Mutating a minibinder against the copper chaperone PCu(A)C

The target is the copper chaperone PCu(A)C from Sphingomonadales.

Target sequence: MKRLTLFAAFVLAGSTALSACGSSDEPAEEAKPAERLVAEGGKLVLPAVSGRPAAVYFDITYNSGGAPIMESASVEGAEKTEIHATDMKNGAAMMGVAAPIAMFARKTIKFEPGGYHLMVMDPADSWKAGDSTNVTIKLDNGEETTFPVEIQAAGDER

Starting binder sequence: PSVAEAEEMYEEIMEMLENGEDAEDIDAKLEELARKMKMMIKNPDDRGIIQEIYESASRDGLENGDYELAKDLLNDMMSFFLRAIQ

Nothing here is measured: every structure and every effect on binding is a prediction.

With E52Y present, the binder's hold on the target is predicted to loosen sharply. Glu52, on the binder's third helix, rests against the target's Phe104, and with tyrosine there the complex has no reliable arrangement. An aromatic ring looks like a natural partner for phenylalanine, and the contacts do not explain the loss.

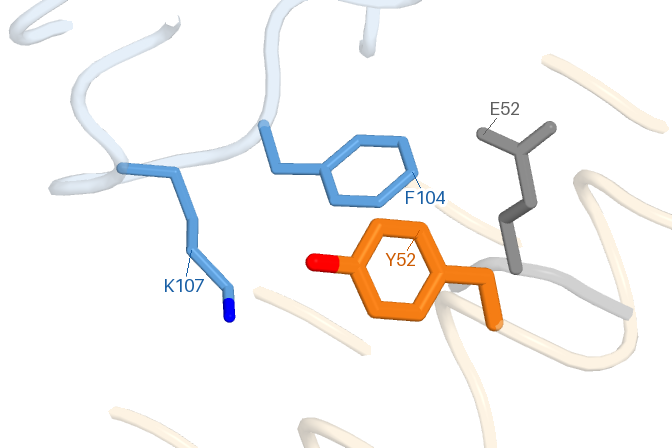
E52Y near target Phe104 and Lys107, with the old side chain in gray, the new one in orange and target residues in blue. In every panel, a dashed line is a polar contact in that particular model; only those that persist from model to model count as bonds in the text.

For D76Y, the predicted effect on binding is strongly unfavorable. Asp76, on the binder's fourth helix, hydrogen bonds to the backbone of target Gly66 and Ala105 and touches Ala67 and Phe104. The variant cannot be placed with confidence, probably because a bulky ring cannot stand in for a small carboxylate so close to the target's backbone.

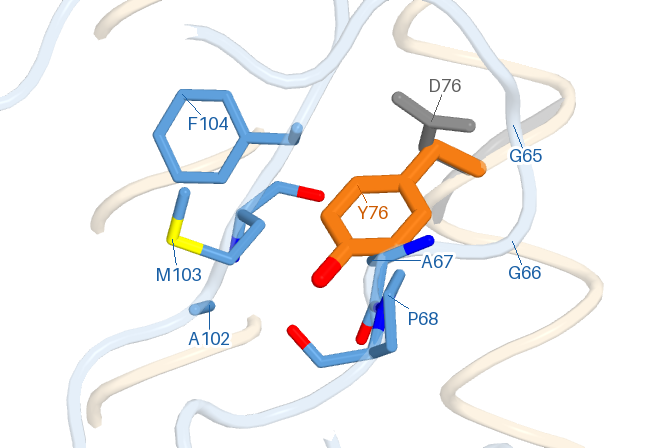
D76Y laid onto the earlier design's pose, with target residues including Gly66, Ala67 and Phe104.

Computed affinity following A70V turns out about unchanged. Neither alanine nor valine at this fourth-helix position keeps contact with the target. A salt bridge appears between binder Glu52 and target Lys107 without clear benefit, so the starting design remains the running best.

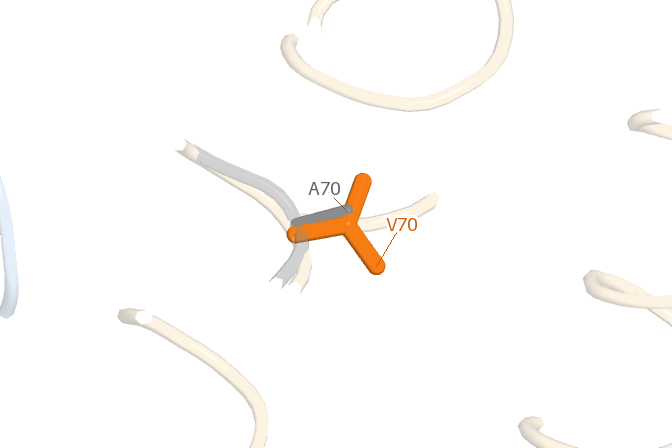
A70V, with the old binder laid onto the new pose and no target residue near enough to draw.

In this model, L69M appears to leave the binder worse at binding. Leu69, on its fourth helix, lies against target Ala105 and Arg106, while methionine keeps only Arg106. Binder Leu73 also loses Ala105, and the salt bridge to Arg106 passes from binder Asp66 to Asp72. Thinner packing around Ala105 is a plausible cause.

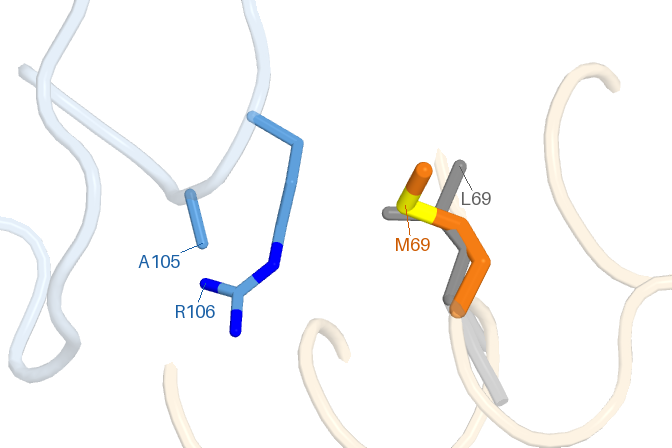
L69M beside target Ala105 and Arg106.

Against the target, the I49V variant is predicted to perform worse than the running best. Both side chains reach from the third helix to target Ala102, but valine is a carbon smaller and may fill the space less snugly.

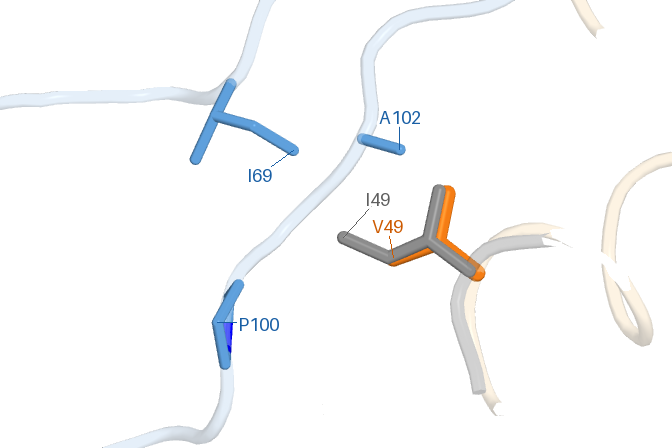
I49V with target Ile69, Pro100 and Ala102.

With E52Y, I53Y and E68L together, the binder's grip is expected to weaken greatly. Binder Glu52 and Ile53 both lean on target Phe104, while Glu68 only grazes target Arg106. No dependable complex emerges for the variant. E52Y is already damaging alone, so the other mutations cannot be judged.

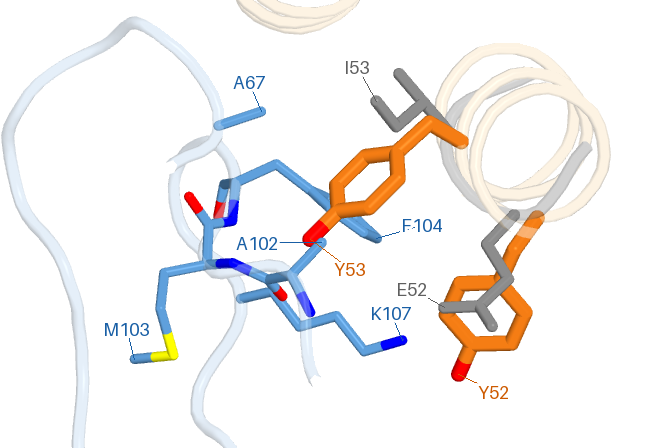
I53Y and E52Y laid onto the earlier design's pose, with target residues including Ala102, Phe104 and Lys107.

The computed verdict on I49M is strongly unfavorable. Isoleucine sits against target Ala102, whereas the longer, more flexible methionine leaves the binding position uncertain. Taken with the valine result, this suggests a spot that suits both the size and the branched shape of isoleucine.

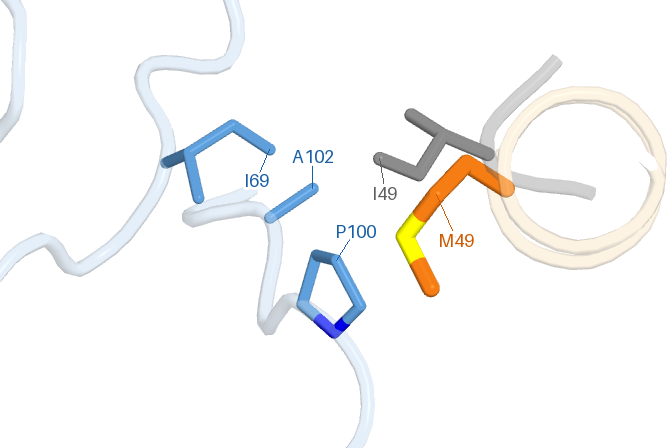
I49M with target Ile69, Pro100 and Ala102.

Predicted affinity after E52L, I53F and L69E comes out far lower. The original side chains cover target Phe104, Ala105 and Arg106, and the variant has no convincing fit. Crowding near Phe104 or a charge against Ala105 could contribute, but no mutation is isolated.

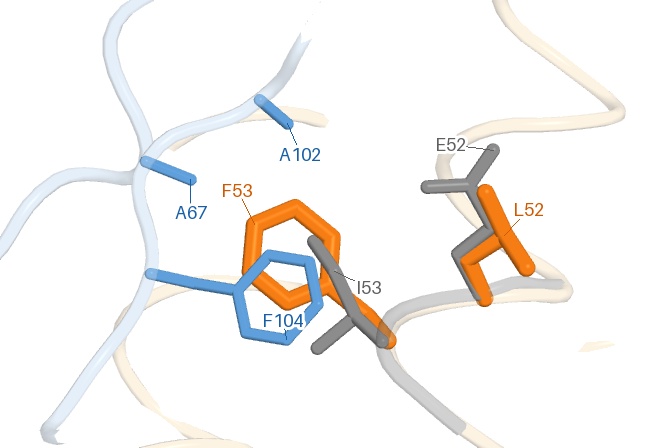
I53F and E52L laid onto the earlier design's pose, with target Ala67, Ala102 and Phe104.

As modelled, D72F makes the binder much worse at binding. Asp72, on its fourth helix, only brushes target Ala105, yet phenylalanine leaves no trustworthy complex. That faint contact explains little, though an acid may suit the neighborhood of the target's positively charged Arg106 better than a nonpolar ring.

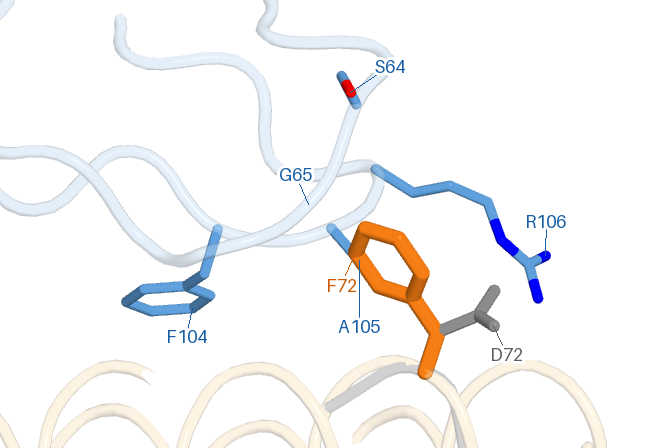
D72F laid onto the earlier design's pose, with target residues including Ala105 and Arg106.

The E24G variant is predicted to outperform the running best. Position 24, on the binder's second helix, has no lasting contact with the target as glutamate or glycine, so the contacts offer no explanation. E24G is carried forward.

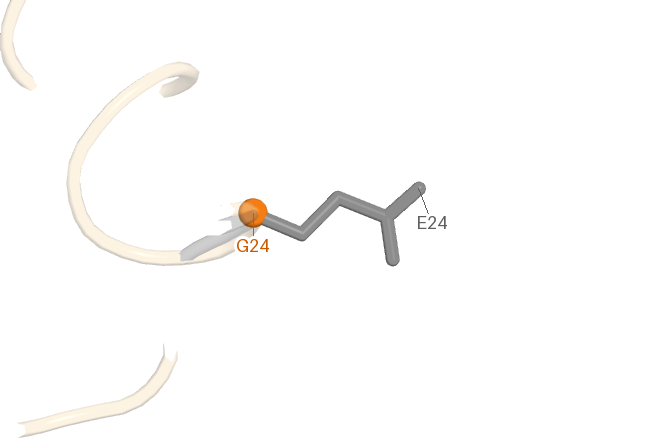
E24G, with the old binder laid onto the new pose and no target residue near enough to draw.

Once L69Y is added, the predicted hold tightens. Tyrosine keeps leucine's packing against target Ala105 and Arg106 and adds a hydrogen bond to the Ala105 backbone. Elsewhere, binder Ser56 gains a hydrogen bond to target Lys107, and binder Asp72 takes over the Arg106 salt bridge from Asp66. Binder Leu73 and Asp76 lose their packing against target Ala105 and Phe104, respectively.

Methionine causes some of the same shifts, so the difference probably lies in tyrosine staying on Ala105 and in the new hydrogen bonds. The running best now carries E24G and L69Y.

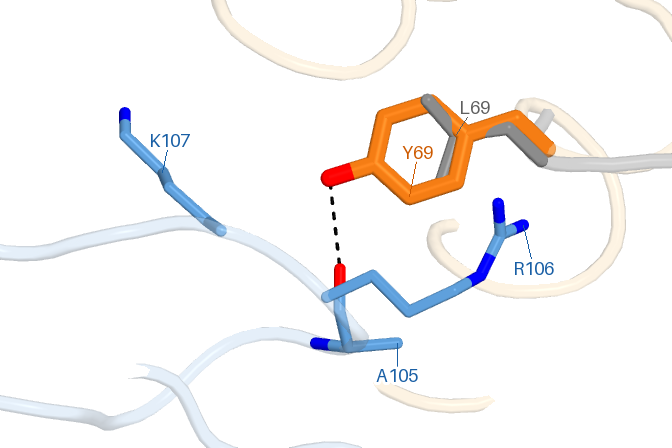
L69Y with target Ala105, Arg106 and Lys107.

For D76E, the prediction is strongly unfavorable. Aspartate bonds to the backbone of target Gly66 and Ala105, and with glutamate the binder finds no clear placement. The charge is the same and the side chain just one carbon longer, which suggests that these hydrogen bonds depend on exact reach.

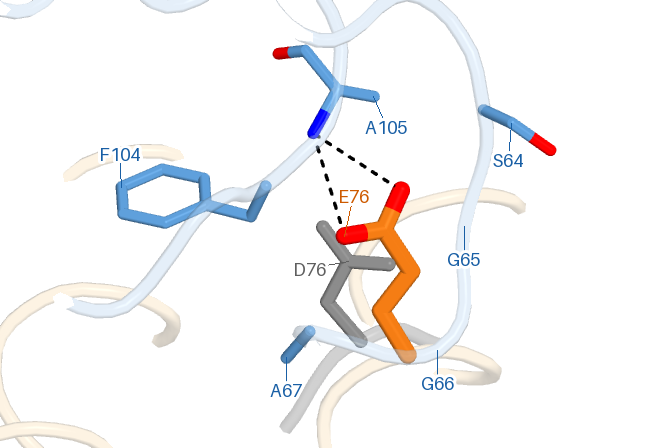
D76E with target residues including Gly66, Ala67 and Ala105.

Modelled affinity following D72K turns out far lower. Aspartate forms a salt bridge with target Arg106, while lysine only skims Ala105 and Arg106. Binder Asp76 regains its contact with target Phe104, but that does not compensate. The likely cost is trading an attractive charge pair for like charges.

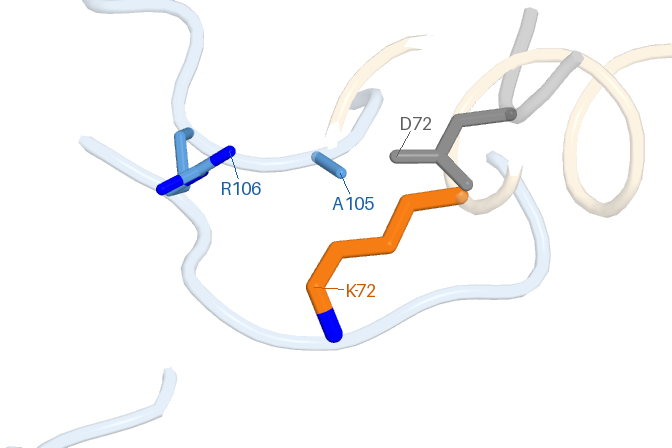
D72K beside target Ala105 and Arg106.

In this model, Y69M, D76H and R83A together leave the binder much worse at binding. Each replaces a fourth-helix side chain that hydrogen bonds to the target's backbone: Tyr69 to Ala105, Asp76 to Gly66 and Ala105, and Arg83 to Gly66 and Ala67. The resulting complex is too uncertain to read, and the loss cannot be divided among the mutations.

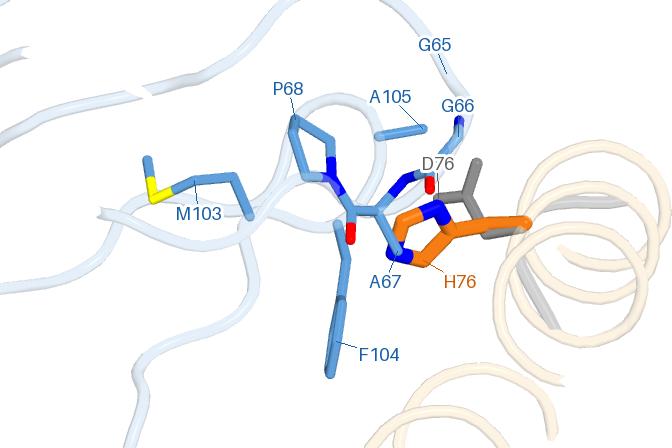
D76H laid onto the earlier design's pose, with target residues including Gly66, Ala67 and Ala105.

The variant with A4G, G48N and D72E is predicted to perform better than the running best. Binder positions 4 and 48, on the first and third helices, make no persistent target contact before or after. Glu72 keeps the salt bridge to target Arg106. Its longer reach might help, but the contacts do not reveal which mutation matters. All three are carried forward.

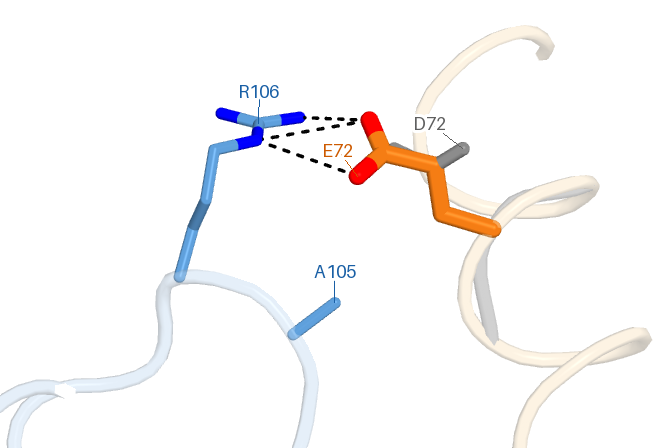
D72E with target Ala105 and Arg106, the old binder laid onto the new pose.

With E52F, I53L and E72D present, the binder's hold is expected to stay about the same. Phe52 and Leu53 still meet target Phe104, and Asp72 still pairs with target Arg106. Position 52 can therefore accept a ring, at least in this setting, and tyrosine's earlier failure may reflect its hydroxyl or the different surrounding sequence. The running best is unchanged.

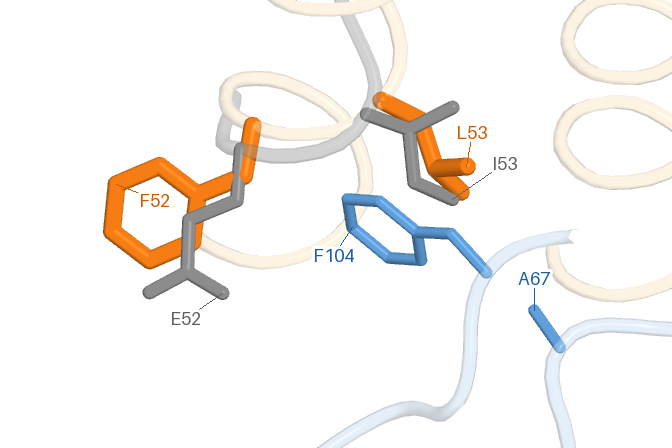
I53L and E52F with target Ala67 and Phe104.

For I53L alone, the computed call is neutral. Leucine lies against target Phe104 as isoleucine does, suggesting that either medium-sized nonpolar side chain will serve. The mutation is not kept.

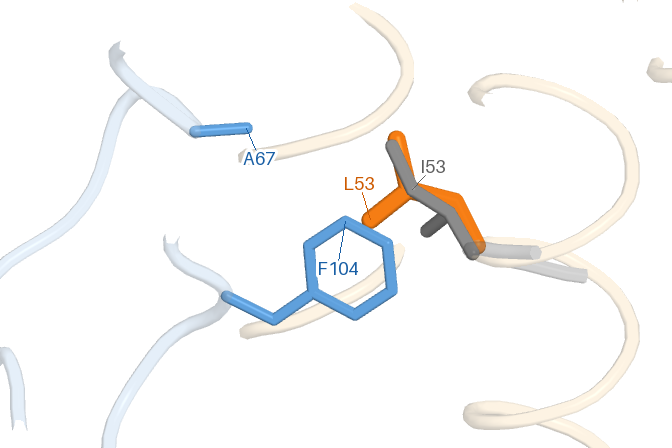
I53L with target Ala67 and Phe104.

The best design overall carries A4G, E24G, G48N, L69Y and D72E. It is predicted to bind far better than the starting design, with a confidently modelled interface.

Final binder sequence: PSVGEAEEMYEEIMEMLENGEDAGDIDAKLEELARKMKMMIKNPDDRNIIQEIYESASRDGLENGDYEYAKELLNDMMSFFLRAIQ

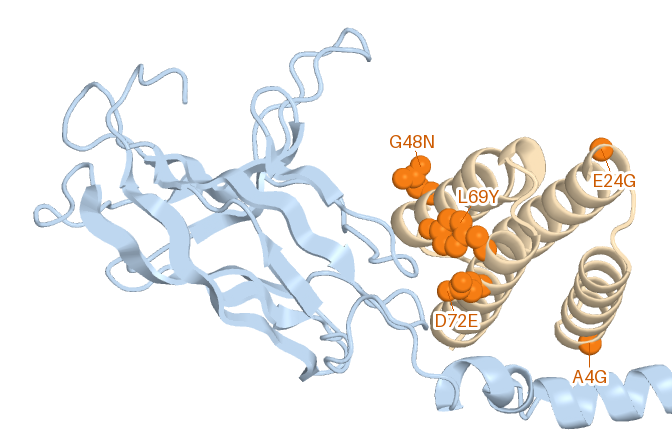
The whole final complex, with the target in pale blue, the binder in pale orange and side chains that differ from the start as orange spheres.

The predictions favor a binder whose third and fourth helices meet the target's loops with close packing and hydrogen bonds to the backbone. On the fourth helix, that means aspartate at 76 for target Gly66 and Ala105, tyrosine at 69 to cover and bond to target Ala105, and an acid at 72 facing target Arg106. Binder Arg83 adds backbone hydrogen bonds and Phe80 touches target Ile69, though neither is tested alone.

On the third helix, the predictions favor isoleucine at 49 against target Ala102, and isoleucine or leucine at 53 against target Phe104. Binder Glu52 and Ser56 also flank that ring, with phenylalanine tolerated at 52 in one combination, and the untested binder Asp45 rests on target Pro100. The changes to avoid, by these predictions, are a longer or bulkier residue at 76, lysine or phenylalanine at 72, valine or methionine at 49, methionine at 69 and tyrosine at 52. Positions away from the interface also deserve a look, since Gly24 improves predicted binding without any steady contact.